Changing a nanobody's contacts with a DUF465 domain-containing protein

The binder covers a surface of the target built mostly from helices, with a loop at one end. One part is greasy, lined with proline, leucine and alanine. Beside it runs a row of glutamates, and the loop near the chain's end is acidic too. The target is a bacterial DUF465 domain-containing protein, and the binder is a nanobody, numbered here sequentially along its chain.

Target sequence: MMRPEYDRLLTPGFRASVDQHTDPELLEEELHTLRQSLRSSQSGFDRQVLVTKMQYIHDRLAQLAADAGEEEA

Starting nanobody sequence: QVQLVESGGGLVQAGGSLRLSCAASGYTSSIDLMGWYRQAPGKERELVAGIFARFGTTYYADSVKGRFTISRDNAKNTVYLQMNSLKPEDTAVYYCAAKDFRRGGYTYWGQGTQVTVSS

Predicted complex (target, then binder):
Amino acid sequence: MMRPEYDRLLTPGFRASVDQHTDPELLEEELHTLRQSLRSSQSGFDRQVLVTKMQYIHDRLAQLAADAGEEEA
Amino acid sequence: QVQLVESGGGLVQAGGSLRLSCAASGYTSSIDLMGWYRQAPGKERELVAGIFARFGTTYYADSVKGRFTISRDNAKNTVYLQMNSLKPEDTAVYYCAAKDFRRGGYTYWGQGTQVTVSS
Repeated sequence: MMRPEYDRLLTPGFRASVDQHTDPELLEEELHTLRQSLRSSQSGFDRQVLVTKMQYIHDRLAQLAADAGEEEA
Repeated sequence: QVQLVESGGGLVQAGGSLRLSCAASGYTSSIDLMGWYRQAPGKERELVAGIFARFGTTYYADSVKGRFTISRDNAKNTVYLQMNSLKPEDTAVYYCAAKDFRRGGYTYWGQGTQVTVSS
């Protein structure tokens, strides 16, 4: 599902970088960094961008969790 | 190489609570995500909740947000699903699952535990 804020607040470059990740560890590391940035942010707009980035990464993690993998032989 | 053992299922009245446990053993260091799936009769298996290994990031299906809580005891390689405010539509077989993303997201499955919520 495409949220309107993803187009409005996130660059195509950021979205592409997240969409290409298949490693949940790296995505979790990025979320951790964004969470720290959110705690120190004072601008309402900057906070909105950070929250939107975090949501996009959460959506990617959810997709990775739900994707079918190879079944045990 | 990874074994998952569920416990805690049963019959409960609507509004009640249950706590599921899933203990992992074997090569558990390769697991990136542990979680719970459920499958009701005539429906597809769906991811209910998951917890990622690195920083404990959690995921919840919209249908259970605010009612279910996933947690992990790292020392025991065990995850728990606390299910509160249960509804008849939560009735399903609940499966513990573990994913190894180095093996293309290969999923180890538990045998499943029945949860039945009566009205």

Every structure here was modelled, and each mutant's binding was judged by computation from its predicted interface, not measured in a laboratory. Each mutant was built from the working design, the best so far by prediction, and replaced it only if predicted to bind better.

In the starting design, Phe52 in CDR2 sat against the target's Pro24, Glu28, Leu61 and Ala65, while neighboring Arg54 paired its charge with target Glu25 and Glu29. In CDR3, Phe101 covered target Pro24 and Leu64, Lys99 hydrogen-bonded to the backbone of target Asp67, and Tyr106 reached target Glu72. Leu33 in CDR1 and Tyr59 in CDR2 rested on target Ala65 and Ala62.

The first mutant was Phe55Thr/Gly105Ser/Tyr106Arg. Phe55, in CDR2, lay against target Glu28, Glu29 and His32; Tyr106 packed on and hydrogen-bonded with target Glu72; Gly105 only grazed target Gly69. The predicted binding outlook was negative, so the working design stayed. The model gave no dependable new contacts. Threonine's smaller side chain probably covered less of the surface beside position 55.

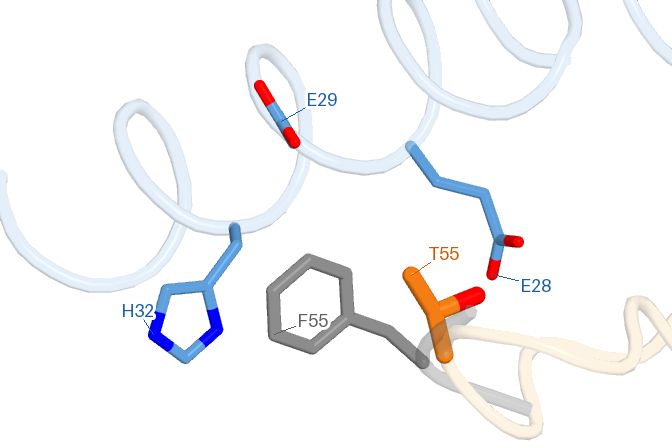
Phe55Thr in close-up, laid onto the earlier pose, with the old side chain gray, the new one orange and target Glu28, Glu29 and His32 blue. Here and below, any dashes link polar atoms that lie close in one sampled model; a bond that most other predictions lack is treated as absent in the text.

Next came Asp32Glu/Phe52Leu/Arg103His. Asp32, in CDR1, made slight contact with target Pro24, Phe52 filled the greasy patch, and Arg103, in CDR3, had no lasting contact. Against the target, this mutant was predicted to be worse than the working design, which was kept. Its new contacts could not be placed reliably. Leucine is greasy but lacks phenylalanine's flat ring, which may have cost packing.

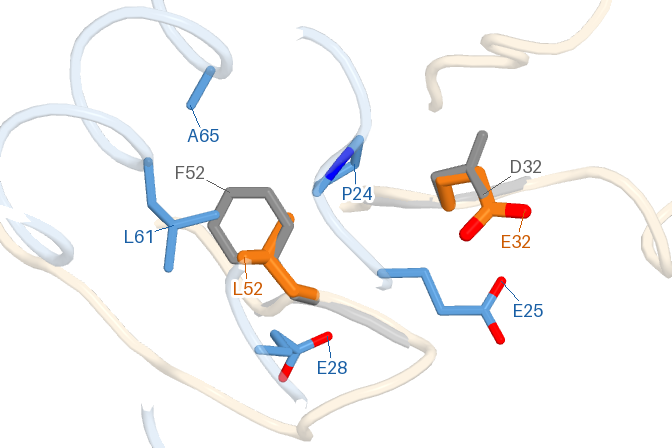
Phe52Leu and Asp32Glu, laid onto the earlier pose, near target Pro24, Glu25, Glu28, Leu61 and Ala65.

Phe52Ile/Arg54Tyr/Tyr106Lys altered the greasy contact, the charged pairing with target Glu25 and Glu29, and the CDR3 contact with target Glu72. The working design was predicted to remain the better binder, and it went forward unchanged. No trustworthy contacts emerged for the new residues. Tyrosine has no positive charge to offer the two glutamates, a plausible part of the loss.

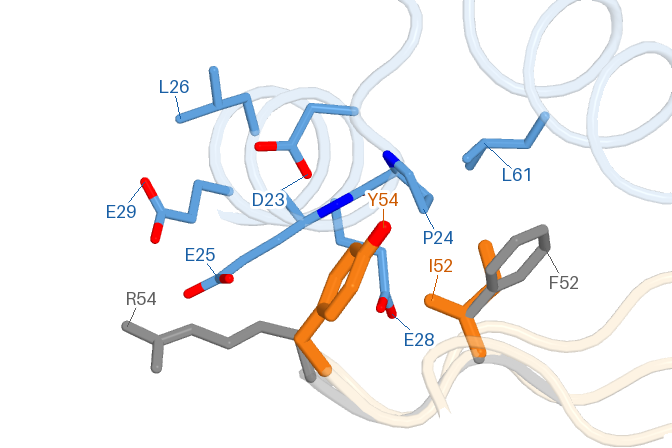
Phe52Ile and Arg54Tyr, laid onto the earlier pose, near target Pro24, Glu25, Glu28, Glu29 and Leu61.

In Phe52Met/Thr58Ser/Tyr108Phe, the first change again fell in the greasy patch. Thr58, in CDR2, and Tyr108, in CDR3, had only light contact with target His58 and Glu72. The predicted outcome was a loss of affinity, and the mutant was dropped. The modelled interface was too uncertain to read. Methionine, flexible and without a ring, may have been a poorer filler than phenylalanine.

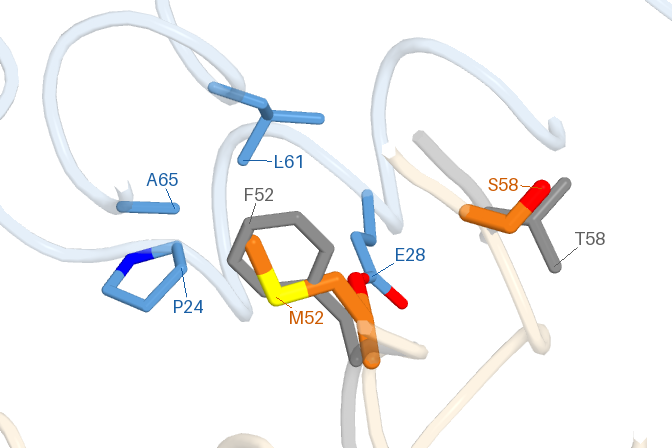
Phe52Met and Thr58Ser near target Pro24, Glu28, Leu61 and Ala65.

Phe52Tyr/Phe55Lys/Thr57Gln changed three CDR2 residues. Besides the contacts of Phe52 and Phe55, it replaced Thr57, which hydrogen-bonded to target Glu28 through both backbone and side chain. The combination was predicted to be unfavorable, leaving the working design in place. The new contacts stayed unresolved. Tyrosine keeps the ring at position 52 but adds a polar hydroxyl, which may sit poorly in a greasy patch.

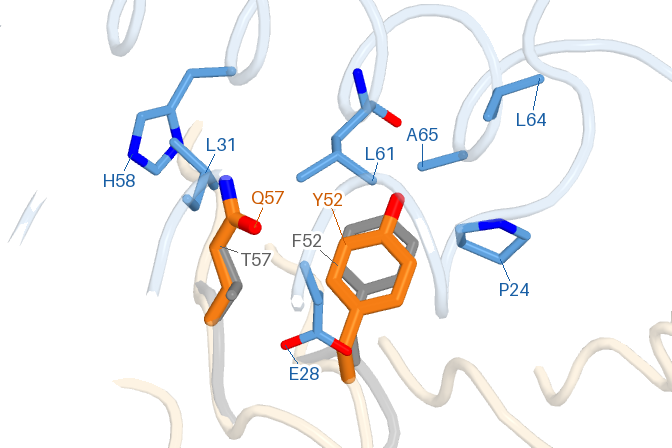
Phe52Tyr and Thr57Gln, laid onto the earlier pose, near target Pro24, Glu28, Leu61, Leu64 and Ala65.

Phe52Arg/Phe55Ser/Tyr106Asn replaced three aromatic residues: one on the greasy patch, one beside target Glu28, Glu29 and His32, and one at target Glu72. Predicted binding by this mutant trailed that of the working design, which was retained. The model settled on no clear contacts. Arginine's charge was probably costly to bury against target Leu61 and Ala65.

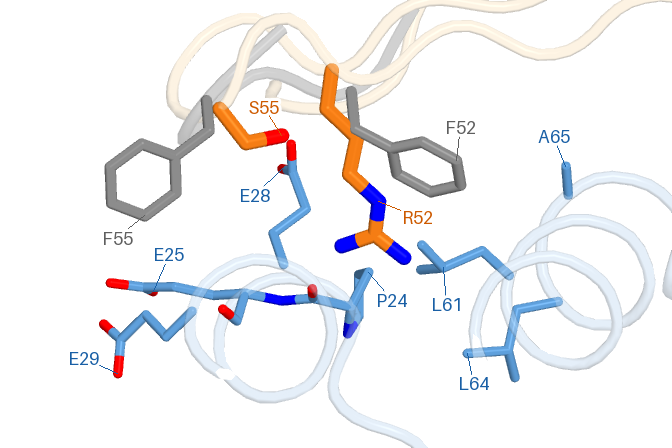
Phe52Arg and Phe55Ser, laid onto the earlier pose, near target Pro24, Glu28, Glu29, Leu61 and Ala65.

Gly56Tyr/Arg103Gln/Tyr106His came next. Gly56, in CDR2, hydrogen-bonded to target Glu28 through its backbone, Arg103 had no steady partner, and Tyr106 held target Glu72. The binding outlook was predicted to be negative, so nothing was carried forward. Replacement contacts were not resolved. Tyrosine puts a large side chain where glycine had none, and that bulk may have disturbed the close approach to Glu28.

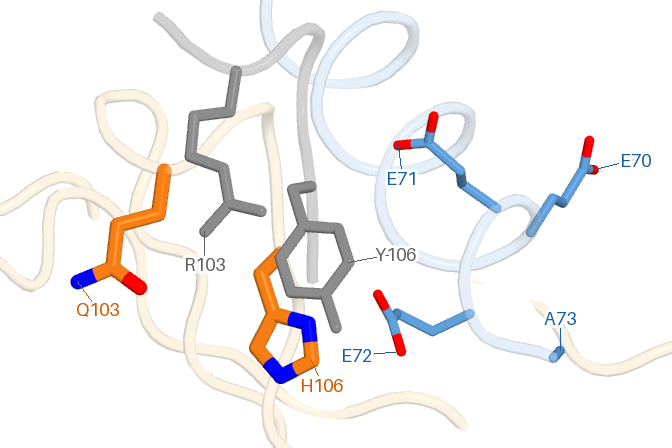
Tyr106His and Arg103Gln near target Glu70, Glu71, Glu72 and Ala73.

Leu33Phe/Arg54His/Gly105Ser enlarged the CDR1 residue on target Ala65, replaced the arginine facing target Glu25 and Glu29, and gave Gly105 a small polar side chain. This mutant was predicted to be worse than the working design, which stayed. Its contacts were left undefined. Histidine is at most partly charged, so its pairing with the glutamates may have been weaker than arginine's.

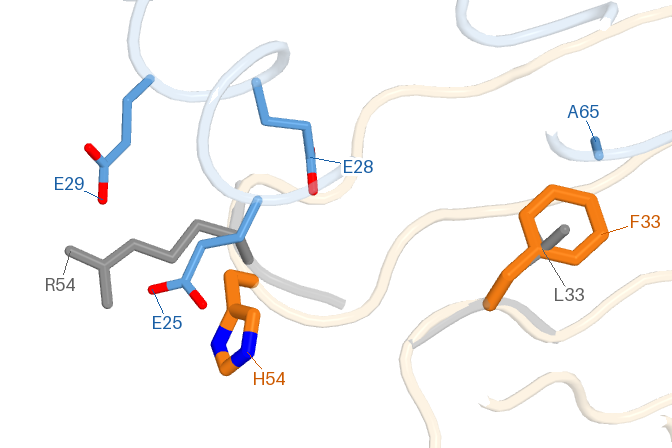
Arg54His and Leu33Phe, laid onto the earlier pose, near target Glu25, Glu28, Glu29 and Ala65.

Leu33Phe/Arg54His/Tyr106Leu kept two of those changes but left Gly105 alone, and altered the residue at target Glu72 instead. The working design was again the predicted better binder and was kept. The new side chains had no reliable placement. Leucine cannot hydrogen-bond through its side chain, so it was probably a poor partner for Glu72.

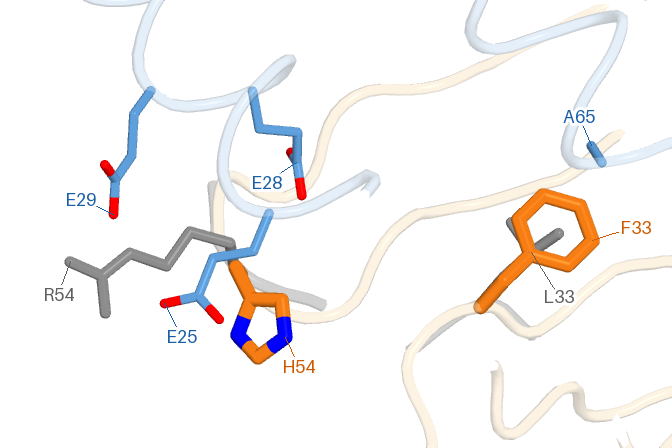
Arg54His and Leu33Phe in the mutant with Tyr106Leu, laid onto the earlier pose, near target Glu25, Glu28, Glu29 and Ala65.

In Tyr59Asn/Lys99Gln/Tyr106Leu, Tyr59 had rested on target Ala62, Lys99 had hydrogen-bonded to the backbone of target Asp67, and Tyr106 had held target Glu72. The prediction was a loss of affinity, and the working design stood. The model offered no firm contacts. Glutamine is polar but uncharged, so the loss of lysine's positive charge near acidic Asp67 may have contributed.

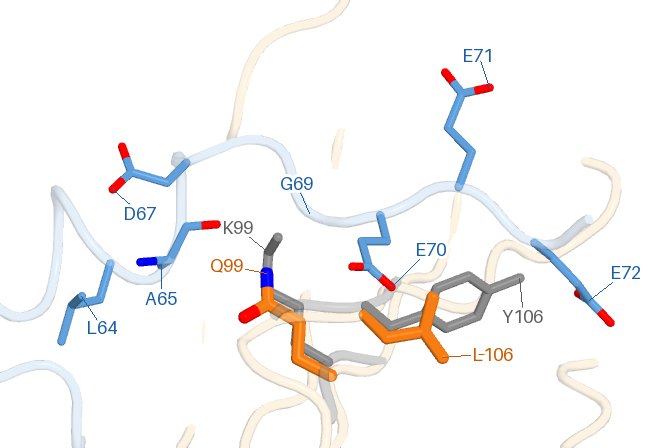
Lys99Gln and Tyr106Leu, laid onto the earlier pose, near target Leu64, Ala65, Asp67, Glu70 and Glu72.

Arg54His/Phe55Gly/Thr58Ile changed the residue facing target Glu25 and Glu29, its neighbor against Glu28, Glu29 and His32, and the lightly touching Thr58. The combined effect was predicted to be unfavorable, so the mutant was set aside. No confident contacts could be assigned. Glycine has no side chain to replace phenylalanine's packing, a likely weakness.

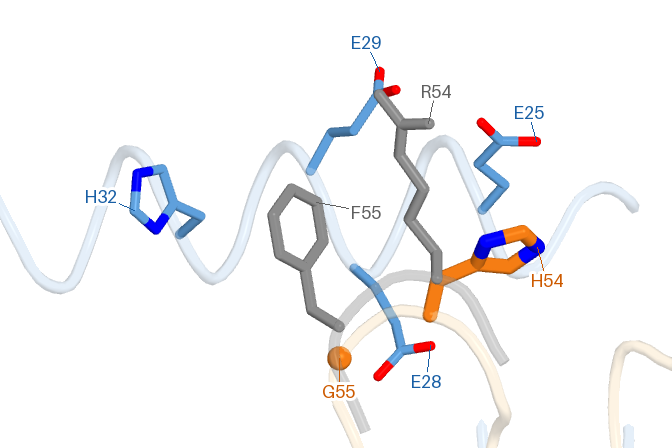
Arg54His and Phe55Gly near target Glu25, Glu28, Glu29 and His32.

Arg54His/Phe55Arg/Gly105Ser altered the same CDR2 pair, along with the glycine that grazed target Gly69. Predicted binding surpassed that of the working design, and this mutant took its place. His54 hydrogen-bonded with target Glu25 and Glu29, while Arg55 formed a salt bridge with Glu29 and packed on Glu28 and His32. Asp32 now packed on target Pro24, though Tyr106 lost its packing on Glu72. Arg55 probably restored the full positive charge removed from position 54, but the three changes were not separated.

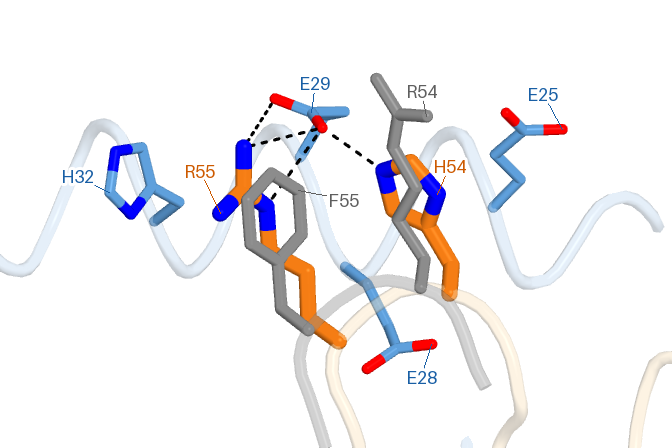
Arg54His and Phe55Arg near target Glu25, Glu28, Glu29 and His32.

Asp32Gly/Phe52Trp/Gly104Asn started from that new working design. Asp32 packed on target Pro24, Phe52 on Pro24 and Leu61, and Gly104, in CDR3, had no steady contact. The predicted outlook was strongly negative, and the working design was retained. The new contacts were not dependable. Tryptophan is aromatic but larger than phenylalanine, and may not have fitted.

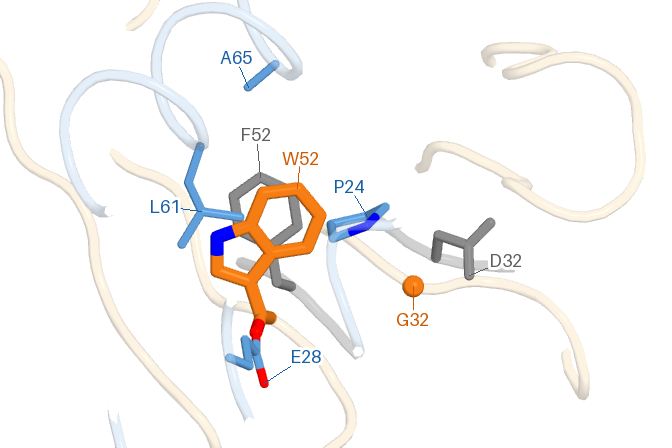
Phe52Trp and Asp32Gly near target Pro24, Glu28, Leu61 and Ala65.

Asp32Gly/Leu33Phe/Tyr106Lys removed the CDR1 contact with target Pro24, enlarged the residue on target Ala65, and replaced a tyrosine that no longer had a steady partner. It was predicted to be far better than the working design and replaced it. Lys106 packed on and formed a salt bridge with target Glu72, Phe33 still packed on Ala65, and Thr107 gained backbone hydrogen bonds with Glu70 and Glu72. Opposite charges at Lys106 and Glu72 offer a likely reason, though no single change was isolated.

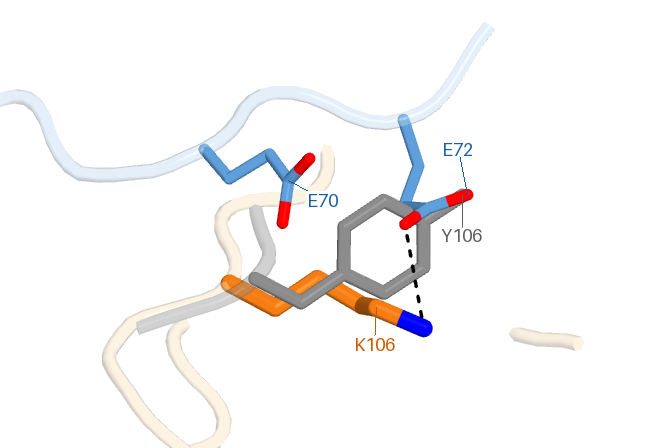
Tyr106Lys near target Glu70 and Glu72.

Phe33Met/Phe101Leu/Ser105Phe altered the new CDR1 ring on target Ala65, the CDR3 ring on target Pro24 and Leu64, and Ser105, whose backbone hydrogen-bonded with the backbone of target Glu70. The working design was predicted to be by far the better binder and was kept. The mutant's contacts were unclear. Two aromatic rings were lost from greasy contacts, which may have weakened the packing.

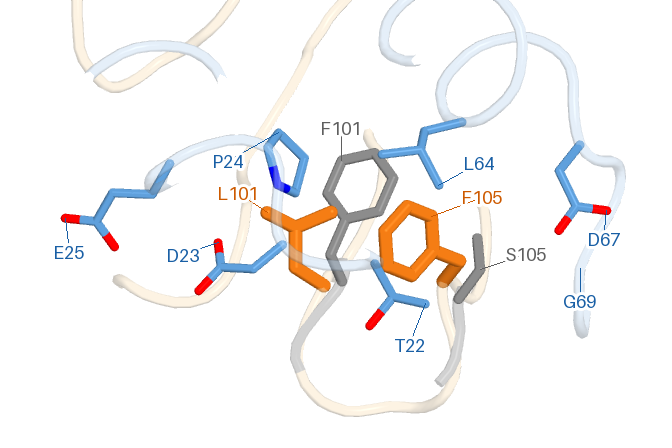
Phe101Leu and Ser105Phe, laid onto the earlier pose, near target Pro24, Leu64, Asp67 and Gly69.

Lys99Gly/Phe101Met/Ser105Pro affected three CDR3 contacts: Lys99 with target Ala65 and the backbone of Asp67, Phe101 with Pro24 and Leu64, and Ser105 with the Glu70 backbone. A large loss of affinity was predicted, and the working design remained. No new contact could be trusted. Proline's rigid backbone has less capacity for hydrogen bonding, so it may have disturbed the link to Glu70.

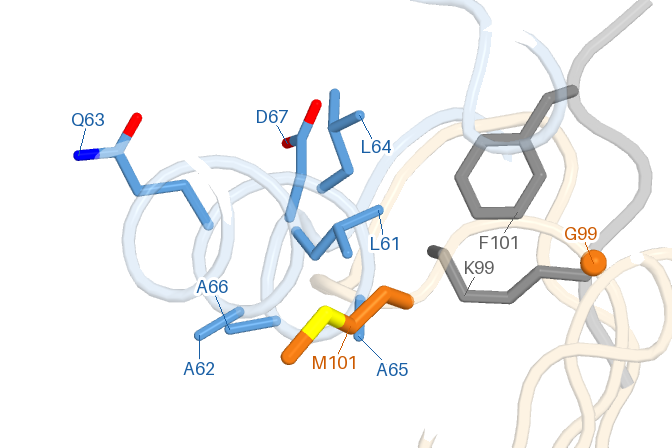
Phe101Met and Lys99Gly, laid onto the earlier pose, near target Leu61, Leu64, Ala65 and Asp67.

Phe33Leu/Tyr59Leu/Lys99Gly returned position 33 to its starting residue, replaced the ring on target Ala62, and removed the lysine side chain from target Ala65 and Asp67. The prediction was strongly unfavorable, so the working design was unchanged. The new arrangement was unresolved. Glycine has no side chain with which to replace lysine's contacts, a probable contributor.

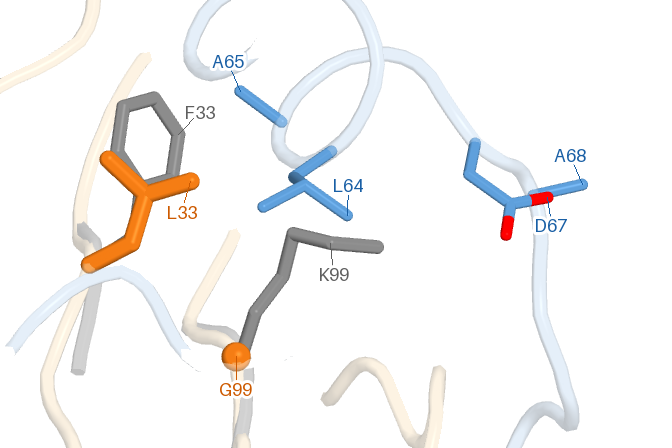
Lys99Gly and Phe33Leu, laid onto the earlier pose, near target Leu64, Ala65, Asp67 and Ala68.

Gly56Tyr/Lys99Glu/Ser105His changed the glycine whose backbone met target Glu28, the lysine at Ala65 and Asp67, and the serine linked to Glu70. Predicted binding trailed far behind that of the working design, which was kept. Again, no contacts were reliably modelled. Glutamate reverses lysine's charge and would probably be repelled by this acidic part of the target.

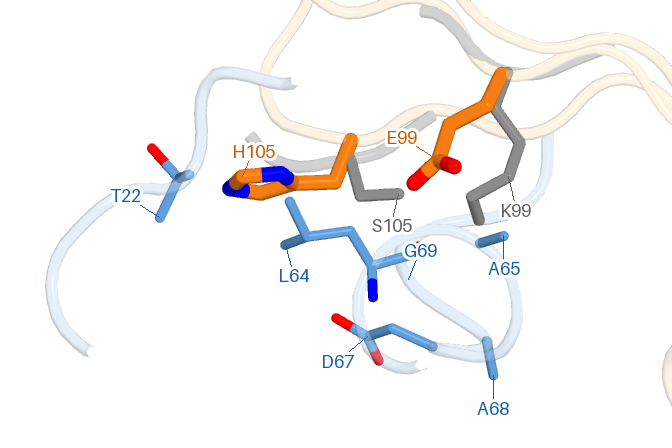
Ser105His and Lys99Glu, laid onto the earlier pose, near target Leu64, Ala65, Asp67 and Gly69.

The best design by prediction was therefore the Asp32Gly/Leu33Phe/Tyr106Lys mutant, which also carried Arg54His/Phe55Arg/Gly105Ser. It was predicted to be far better than the starting nanobody, with moderate confidence in its modelled interface.

Final nanobody sequence: QVQLVESGGGLVQAGGSLRLSCAASGYTSSIGFMGWYRQAPGKERELVAGIFAHRGTTYYADSVKGRFTISRDNAKNTVYLQMNSLKPEDTAVYYCAAKDFRRGSKTYWGQGTQVTVSS

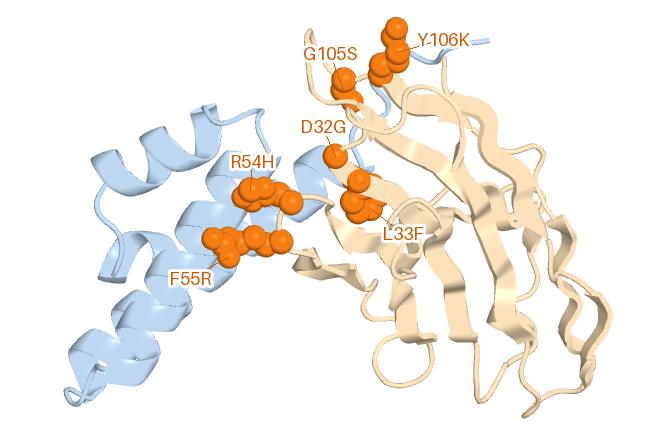
The whole final complex, with the target pale blue, the binder pale orange and the side chains that differ from the start shown as orange spheres.

The predictions favor a binder that matches both halves of this surface. Against the greasy patch, they favor phenylalanine at positions 52 and 101: every replacement tried there, whether smaller, larger or more polar, came in a losing combination. Facing the glutamates, His54 with Arg55 was the favored pair. His54 also appeared in losing mutants without Arg55, and Lys55 lost alongside other changes, so positive charge alone does not guarantee a gain.

Near the acidic end, keeping Lys99 is favored, since glutamine, glycine and glutamate all appeared in losing mutants. Lys106 suits target Glu72, but it lost in one earlier combination, so its value may depend on its surroundings. The same caution applies to Phe33, Gly32 and Ser105, each found in both winning and losing mutants. It seems wise to avoid bulk at Gly56, negative charge at position 99, and proline or large rings at position 105. Because the changes were always made in threes, these remain leads to test one at a time.